# Substitutions in a minibinder against an HTH hxlR-type domain-containing protein

The target is an HTH hxlR-type domain-containing protein.

Target sequence: MQEPCLPTGVDVKDTPFGYTLSLIGGKYKMIIMYWLSEHKVMRHNELKRSIGTISFKSLSVMLKEMEADGLIQRKEYPQVPPKVEYSLTERGLSLLPIVDMMCDWGEKNRLSTLETVEHS

Starting binder: SEEEEIRRRERFKRRMIRRLRRLRRRFPEHSEILRRAIEMLENYPVDEDDWEDYVFWLFMKAMDETGLDEELLEVL

Predicted starting complex, target first:
């Protein structure tokens, strides 16, 4: 028997929905996951350019948090200057179906919204 | 333009150095690590194509060595 995702009387952070949201919620984390899924391995500057609207500081914070949460892995090459690359971990890859569903729903529904505005 | 980007990087660099010097005074137990970070930031030319990647690496390294993650992110 399946328990509700947001049971009554439970703090949201202690729920399955709240747990997943804590990992990938916010403005940029799912976007970072998208780009890493598309390019497999990326450096900080490459991610910044691909996202376009993120500041250096915000990207640095997001990457630190995502690494701490085990969603991405960092590989440092011992050269001068060092090259640092990011990729999705197995755990990060397991979350991609959620990102895909967001894209699918948005693709289907954003055109419907545009048609409604045009007819009004 | 490239010239506007270089000027923006110079302003960012000066701000980071000022904040790192304050952080160094707050945490004398990390004074040598932070001094080296300042020196490395001063010496890497802002017009290098990989300057932003270098700055990121430098701060990650400082965080790993000091444990001052939040404080160093606030410098940025």

All structures and outcomes here are computed from models of the binding interface, not measured.

## Trial 1

Problem: What does F12W/E74S, in helices 1 and 4, do to the starting binder?

Solution: Predicted affinity is higher. Binder Trp12 rests against target Phe56 as phenylalanine did, while Ser74, like the glutamate before it, only grazes target Lys57. Binder Leu73 also gains contact with target Ser60. The broader indole ring may cover Phe56 better, but the two substitutions cannot be separated. Both are kept, and this design becomes the incumbent, the best so far.

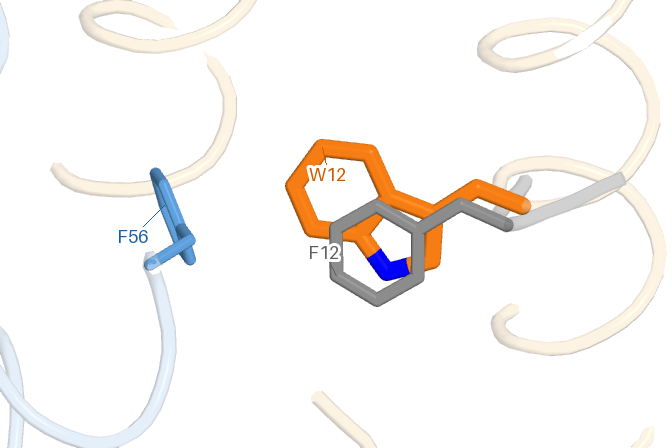
F12W beside target Phe56, with the old side chain in gray, the new one in orange and the target in blue. The close-ups each come from a single predicted structure, whose polar contacts are dashed; only those that persist from model to model count as bonds in the text.

## Trial 2

Problem: How does M60Q, which puts an amide into helix 3, affect binding?

Solution: Computed binding goes down sharply. Binder Met60 lies against target Lys64, whereas the glutamine variant cannot be placed reliably on the target. Methionine plausibly suits the hydrocarbon stem of lysine better than a polar amide does. The incumbent stays.

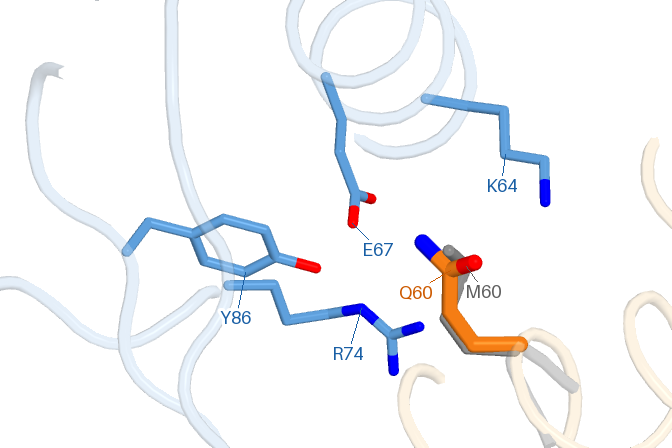
M60Q with target Lys64, Glu67, Arg74 and Tyr86.

## Trial 3

Problem: What follows from L73F, an aromatic substitution in helix 4?

Solution: It is predicted to improve binding. Binder Leu73 touches target Ser60 and Val61; phenylalanine keeps both and reaches Lys64 too. The wider nonpolar surface seems to outweigh the packing that binder Met60 and Asp69 lose against that lysine. Phe73 joins the incumbent.

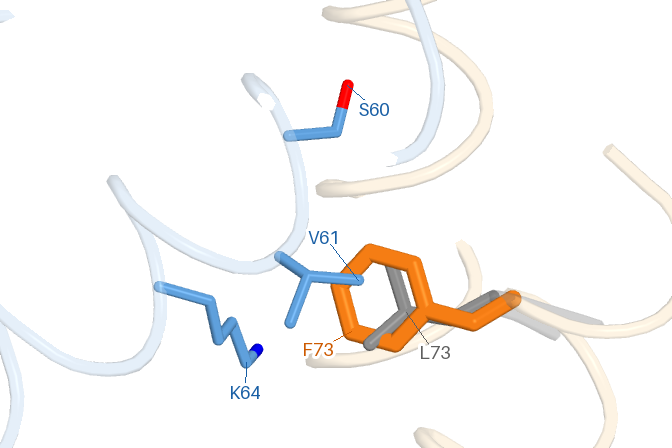
L73F with target Ser60, Val61 and Lys64.

## Trial 4

Problem: With Phe73 now in the binder, how does M60Q fare?

Solution: Predicted affinity is much lower. Here binder Met60 only brushes target Lys64 and Arg74. Gln60 makes a hydrogen bond to target Tyr86, but the salt bridge from binder Glu52 to target Lys48 disappears. The new bond may not repay the cost of taking an amide out of water. Met60 is retained.

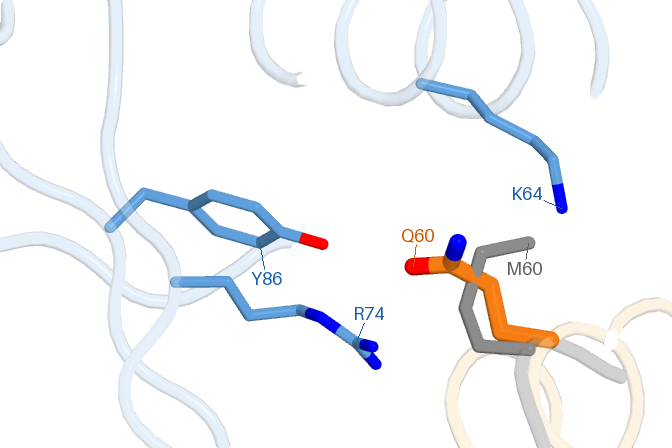
M60Q with target Lys64, Arg74 and Tyr86.

## Trial 5

Problem: What is the effect of Y54F/M63Y/D64F, which makes helix 3 more aromatic?

Solution: The set is expected to hurt binding severely. In the incumbent, Tyr54 sits against target Pro81, Met63 skims target Lys64, and Asp64 forms salt bridges with target Lys64 and Arg74. The variant yields no dependable complex. Removing the acid from this basic patch is a plausible cause, though added bulk could also matter. None of the substitutions is kept.

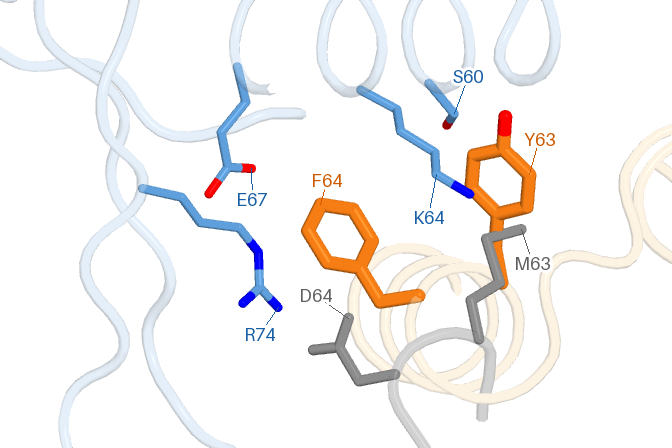
D64F and M63Y with target Ser60, Lys64, Glu67 and Arg74.

## Trial 6

Problem: How does the binder respond to E52Y/D64H/F73R, across helices 3 and 4?

Solution: Computed binding falls steeply. Binder Glu52 had paired with target Lys48 and touched Phe56, binder Asp64 had bridged target Lys64 and Arg74, and binder Phe73 had covered target Ser60, Val61 and Lys64. The variant's placement is too uncertain to show new contacts. Losing two acids and adding an arginine probably suits this positively charged surface poorly. The incumbent stands.

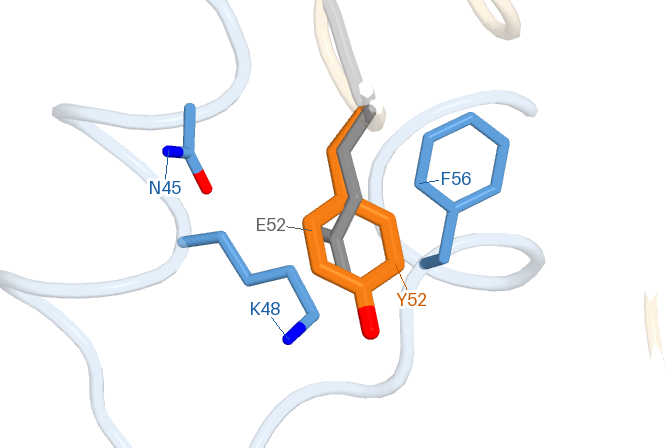
E52Y, with the variant laid onto the earlier design's pose, beside target Asn45, Lys48 and Phe56.

## Trial 7

Problem: What comes of W57Y/L76F, in helix 3 and at the binder's C-terminus?

Solution: The pair is expected to reduce affinity. Binder Tyr57 still meets target Pro82 and Val84 but lacks tryptophan's hydrogen bond and packing with target Glu76. Binder Phe76 keeps leucine's contact with target Phe56 and adds Lys57. The loss at Glu76 may matter, although either substitution could be responsible. The pair is set aside.

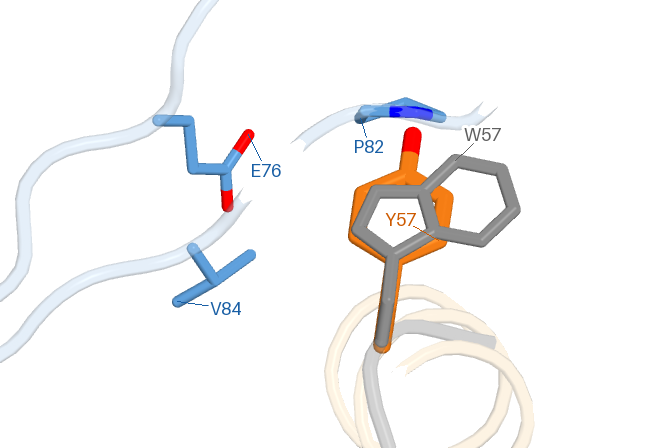
W57Y with target Glu76, Pro82 and Val84.

## Trial 8

Problem: Does E70P, in helix 4, alter predicted binding?

Solution: It is predicted to impair binding greatly. Binder Glu70 has no lasting contact with the target, and the variant has no trustworthy pose, so contacts do not explain the result. Proline might disturb the helix, or the lost negative charge might matter at a distance. Glu70 stays.

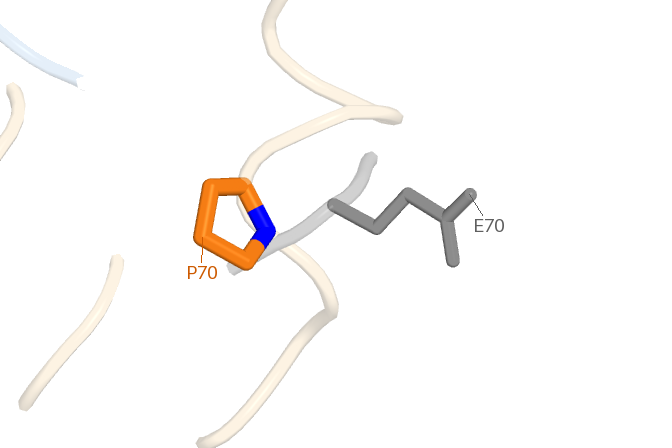
E70P, with the variant laid onto the earlier design's pose and no target residue near enough to draw.

## Trial 9

Problem: What happens with D53L, a nonpolar substitution in helix 3?

Solution: Predicted affinity is far lower. Binder Asp53 nestles against target Arg43 and Asn45 and hydrogen-bonds to the Asn45 backbone. With leucine, no convincing binding arrangement emerges. Its side chain can neither make that bond nor complement the arginine's charge, which likely explains the drop. Asp53 is retained.

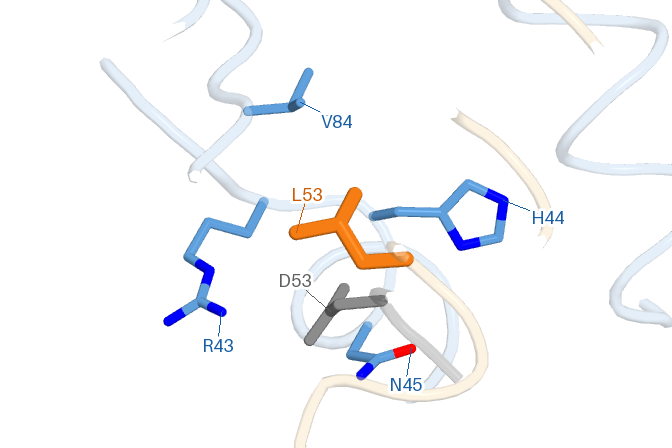
D53L with target Arg43, His44, Asn45 and Val84.

## Trial 10

Problem: How does Y44R/V55N, in a loop and helix 3, compare with the incumbent?

Solution: Computed binding goes down by a wide margin. Binder Tyr44 leans on target Pro81, and binder Val55 on target Phe56; where their replacements would sit is unresolved. Both substitutions put more polar groups opposite nonpolar partners, so either or both may be at fault. Neither is carried forward.

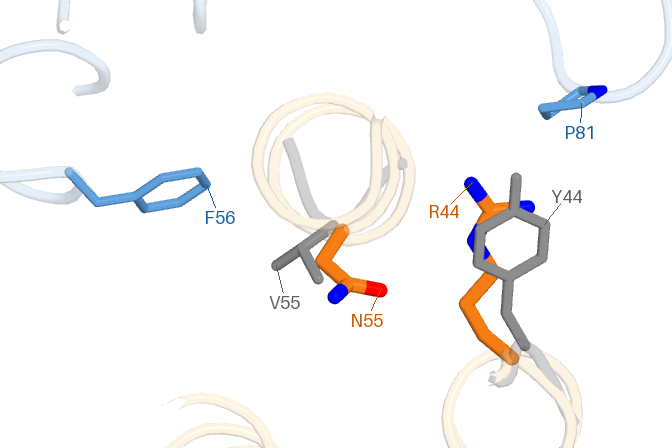
Y44R and V55N, with the variant laid onto the earlier design's pose, beside target Phe56 and Pro81.

## Trial 11

Problem: What does M63E, adding an acid to helix 3, do?

Solution: It is expected to reduce affinity substantially. Binder Met63 hardly reaches target Lys64, while Glu63 forms a salt bridge with it. However, binder Phe73 trades its contact with target Lys64 for Lys57, and binder Glu52 loses its bridge to target Lys48. The new ion pair appears to cost more elsewhere than it supplies, perhaps because Lys64 already has an acidic partner in binder Asp64. Met63 remains.

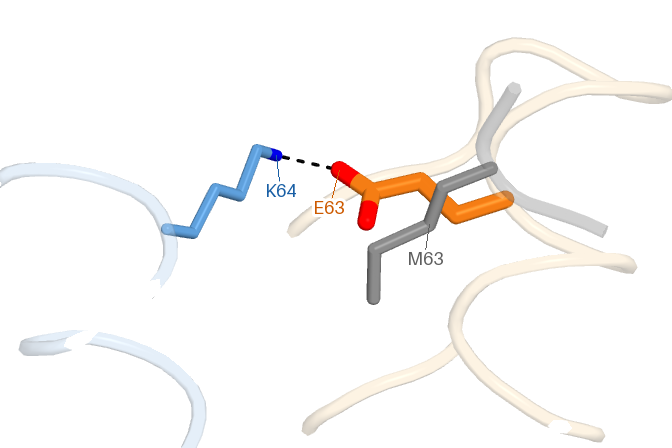
M63E with target Lys64.

## Trial 12

Problem: What is the result of V55I/F56E/F73E, in helices 3 and 4?

Solution: Predicted affinity is much lower. Binder Ile55 touches target Phe56 just as valine did. Binder Glu56 stays against target His44 and Phe56 and hydrogen-bonds to Tyr86, but loses the ring's packing with Ser60 and Tyr86. Binder Glu73 merely skims target Lys57, Val61 and Lys64, giving up phenylalanine's close fit. Although binder Met60 gains contact with target Lys64 and Arg74, losing two rings probably dominates. The incumbent is unchanged.

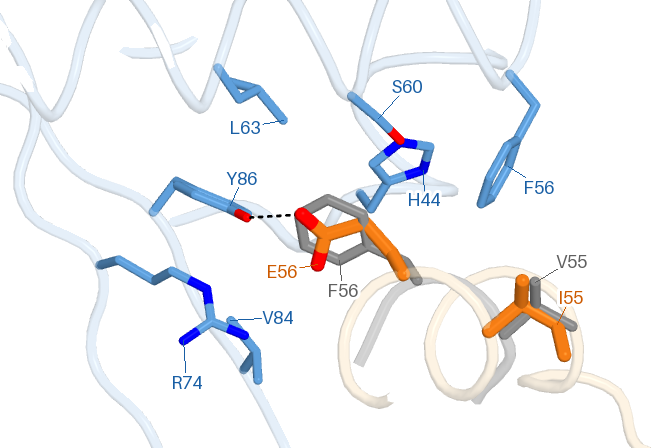
F56E and V55I with target His44, Phe56, Ser60, Leu63, Arg74, Val84 and Tyr86.

## Trial 13

Problem: How does D50P/Y54E/F56S, in helix 3 and the loop before it, turn out?

Solution: It is predicted to impair binding. Binder position 50 exchanges a glancing contact with target Pro81 for one with Arg43, and binder Glu54 keeps tyrosine's contact with Pro81. Binder Ser56 still meets target His44 and Phe56 but no longer Ser60 or Tyr86, while binder Met60 settles against target Ser60, Lys64 and Arg74. Serine may leave the ring's site underfilled, though its effect is not isolated. All three are dropped.

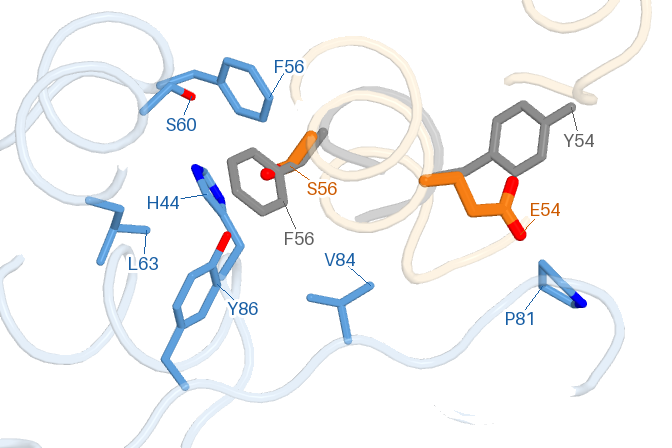
F56S and Y54E with target His44, Phe56, Ser60, Leu63, Pro81, Val84 and Tyr86.

## Trial 14

Problem: What is the effect of R24A/F56H/W57Y, in helices 1 and 3?

Solution: Computed binding goes up. Binder His56 preserves phenylalanine's packing with target His44, Phe56, Ser60 and Tyr86 and adds hydrogen bonds to Ser60 and Tyr86. Binder Tyr57 lies against target Glu76, Pro82 and Val84, without tryptophan's hydrogen bond to Glu76. Binder Met60 gains packing with target Lys64 and Arg74, and binder position 24 has no persistent contact before or after.

Histidine offers both a flat ring and polar nitrogens, which plausibly suits a site lined with rings and hydroxyls. Still, the credit belongs to the whole set, and all three enter the incumbent.

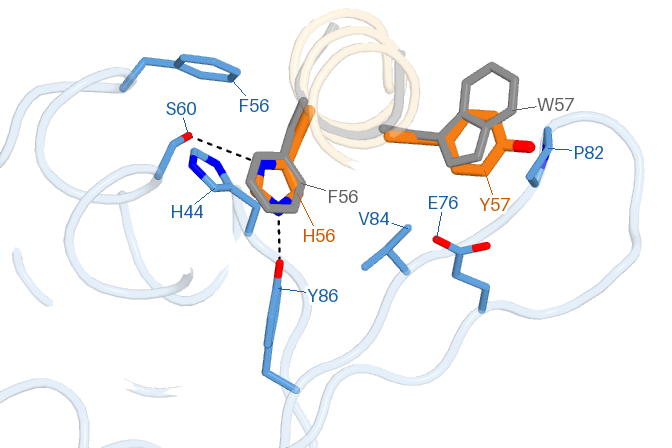
F56H and W57Y with target His44, Phe56, Ser60, Glu76, Pro82, Val84 and Tyr86.

## Trial 15

Problem: How does M60Q behave in this new incumbent?

Solution: It is expected to hurt binding badly. Binder Met60 lies against target Lys64 and Arg74, while Gln60 holds only Arg74. The same outcome in three backgrounds suggests that this position prefers methionine's nonpolar chain to an amide of similar length. Met60 stays.

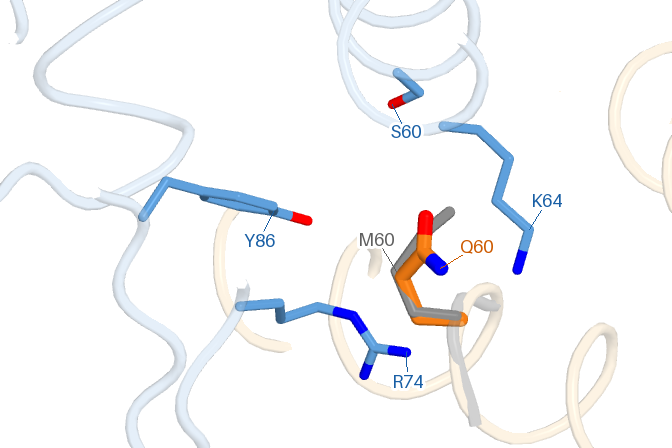
M60Q with target Ser60, Lys64, Arg74 and Tyr86.

## Trial 16

Problem: What does the combination I17V/M60Q/M63L, in helices 1 and 3, do?

Solution: Predicted affinity is far lower. Binder Gln60 only grazes target Arg74 and Tyr86, and Leu63 loses hold of target Lys64, which both methionines had touched. Binder position 17 has no stable contact either way. The binder shifts: its His56 gains target Val84 but loses its packing and hydrogen bond with Ser60, and its Glu52 leaves target Phe56. M60Q could account for much of the loss, given its effect alone. The incumbent holds.

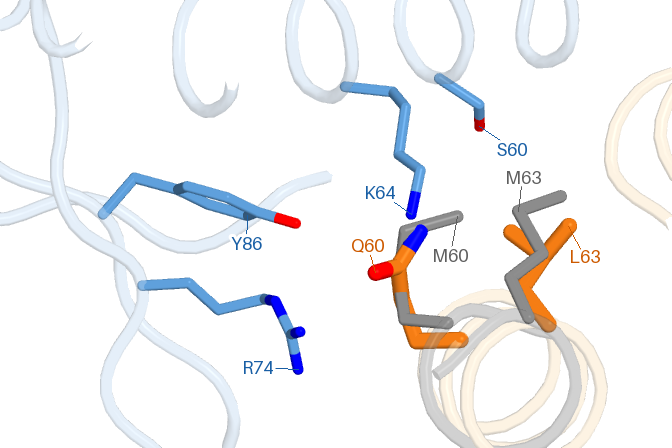
M60Q and M63L with target Ser60, Lys64, Arg74 and Tyr86.

## Trial 17

Problem: How does E70P/L76F, in helix 4 and at the C-terminus, fare?

Solution: Computed binding goes down. Unlike glutamate, binder Pro70 contacts target Val61, while binder Phe76 keeps leucine's contact with target Phe56 but loses Lys57. Binder Phe59 gains packing with target Phe56, Lys57 and Ser60. Against this, binder Glu52 loses its salt bridge to target Lys48 and its contact with Phe56, and binder Asp69 loses its bridge to target Lys64. The new packing apparently fails to make up for these losses. Neither substitution is kept.

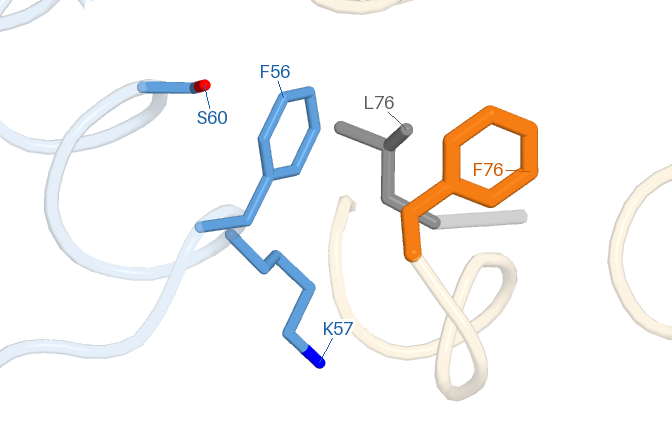
L76F with target Phe56, Lys57 and Ser60.

## What the target wants from a binder

The best design comes from trial 14 and carries F12W/R24A/F56H/W57Y/L73F/E74S. Its predicted affinity is far higher than that of the starting binder, and its interface is modelled with confidence.

Final binder: SEEEEIRRRERWKRRMIRRLRRLARRFPEHSEILRRAIEMLENYPVDEDDWEDYVHYLFMKAMDETGLDEELFSVL

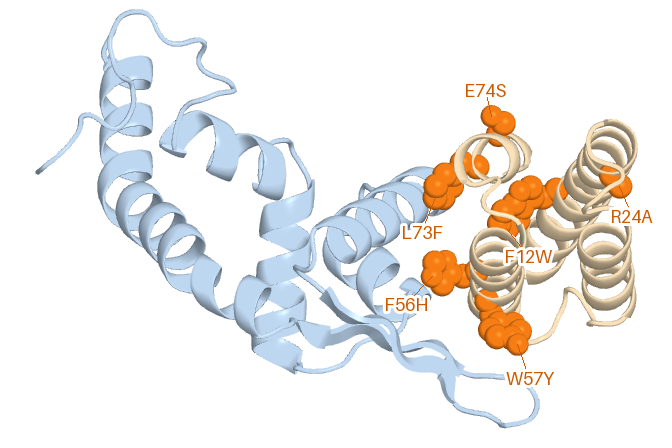
The whole final complex, with the target in pale blue, the binder in pale orange and the side chains that differ from the start as orange spheres.

The predictions favor an interface built on binder helix 3 and supported by helix 4. At binder position 56 they favor a ring, with histidine also able to hydrogen-bond to target Ser60 and Tyr86. The clearest preferences, each isolated by a single substitution, include phenylalanine over leucine at 73, methionine over glutamine at 60 and aspartate over leucine at 53.

Around this center, the best model covers target Phe56 with binder Trp12, Val55 and Leu76, target Pro81 with binder Tyr44 and Tyr54, and target Pro82 and Val84 with binder Tyr57. Binder acids Glu52, Asp53, Asp64 and Asp69 complement the target's Lys48, Arg43, Arg74 and Lys64.

The predictions disfavor glutamate at binder position 63, proline at 70, and combinations that strip away interface acids or the rings at 56 and 73. A new hydrogen bond or salt bridge is not enough in itself: the favored designs add contacts while keeping most of the existing packing and charge pairing intact.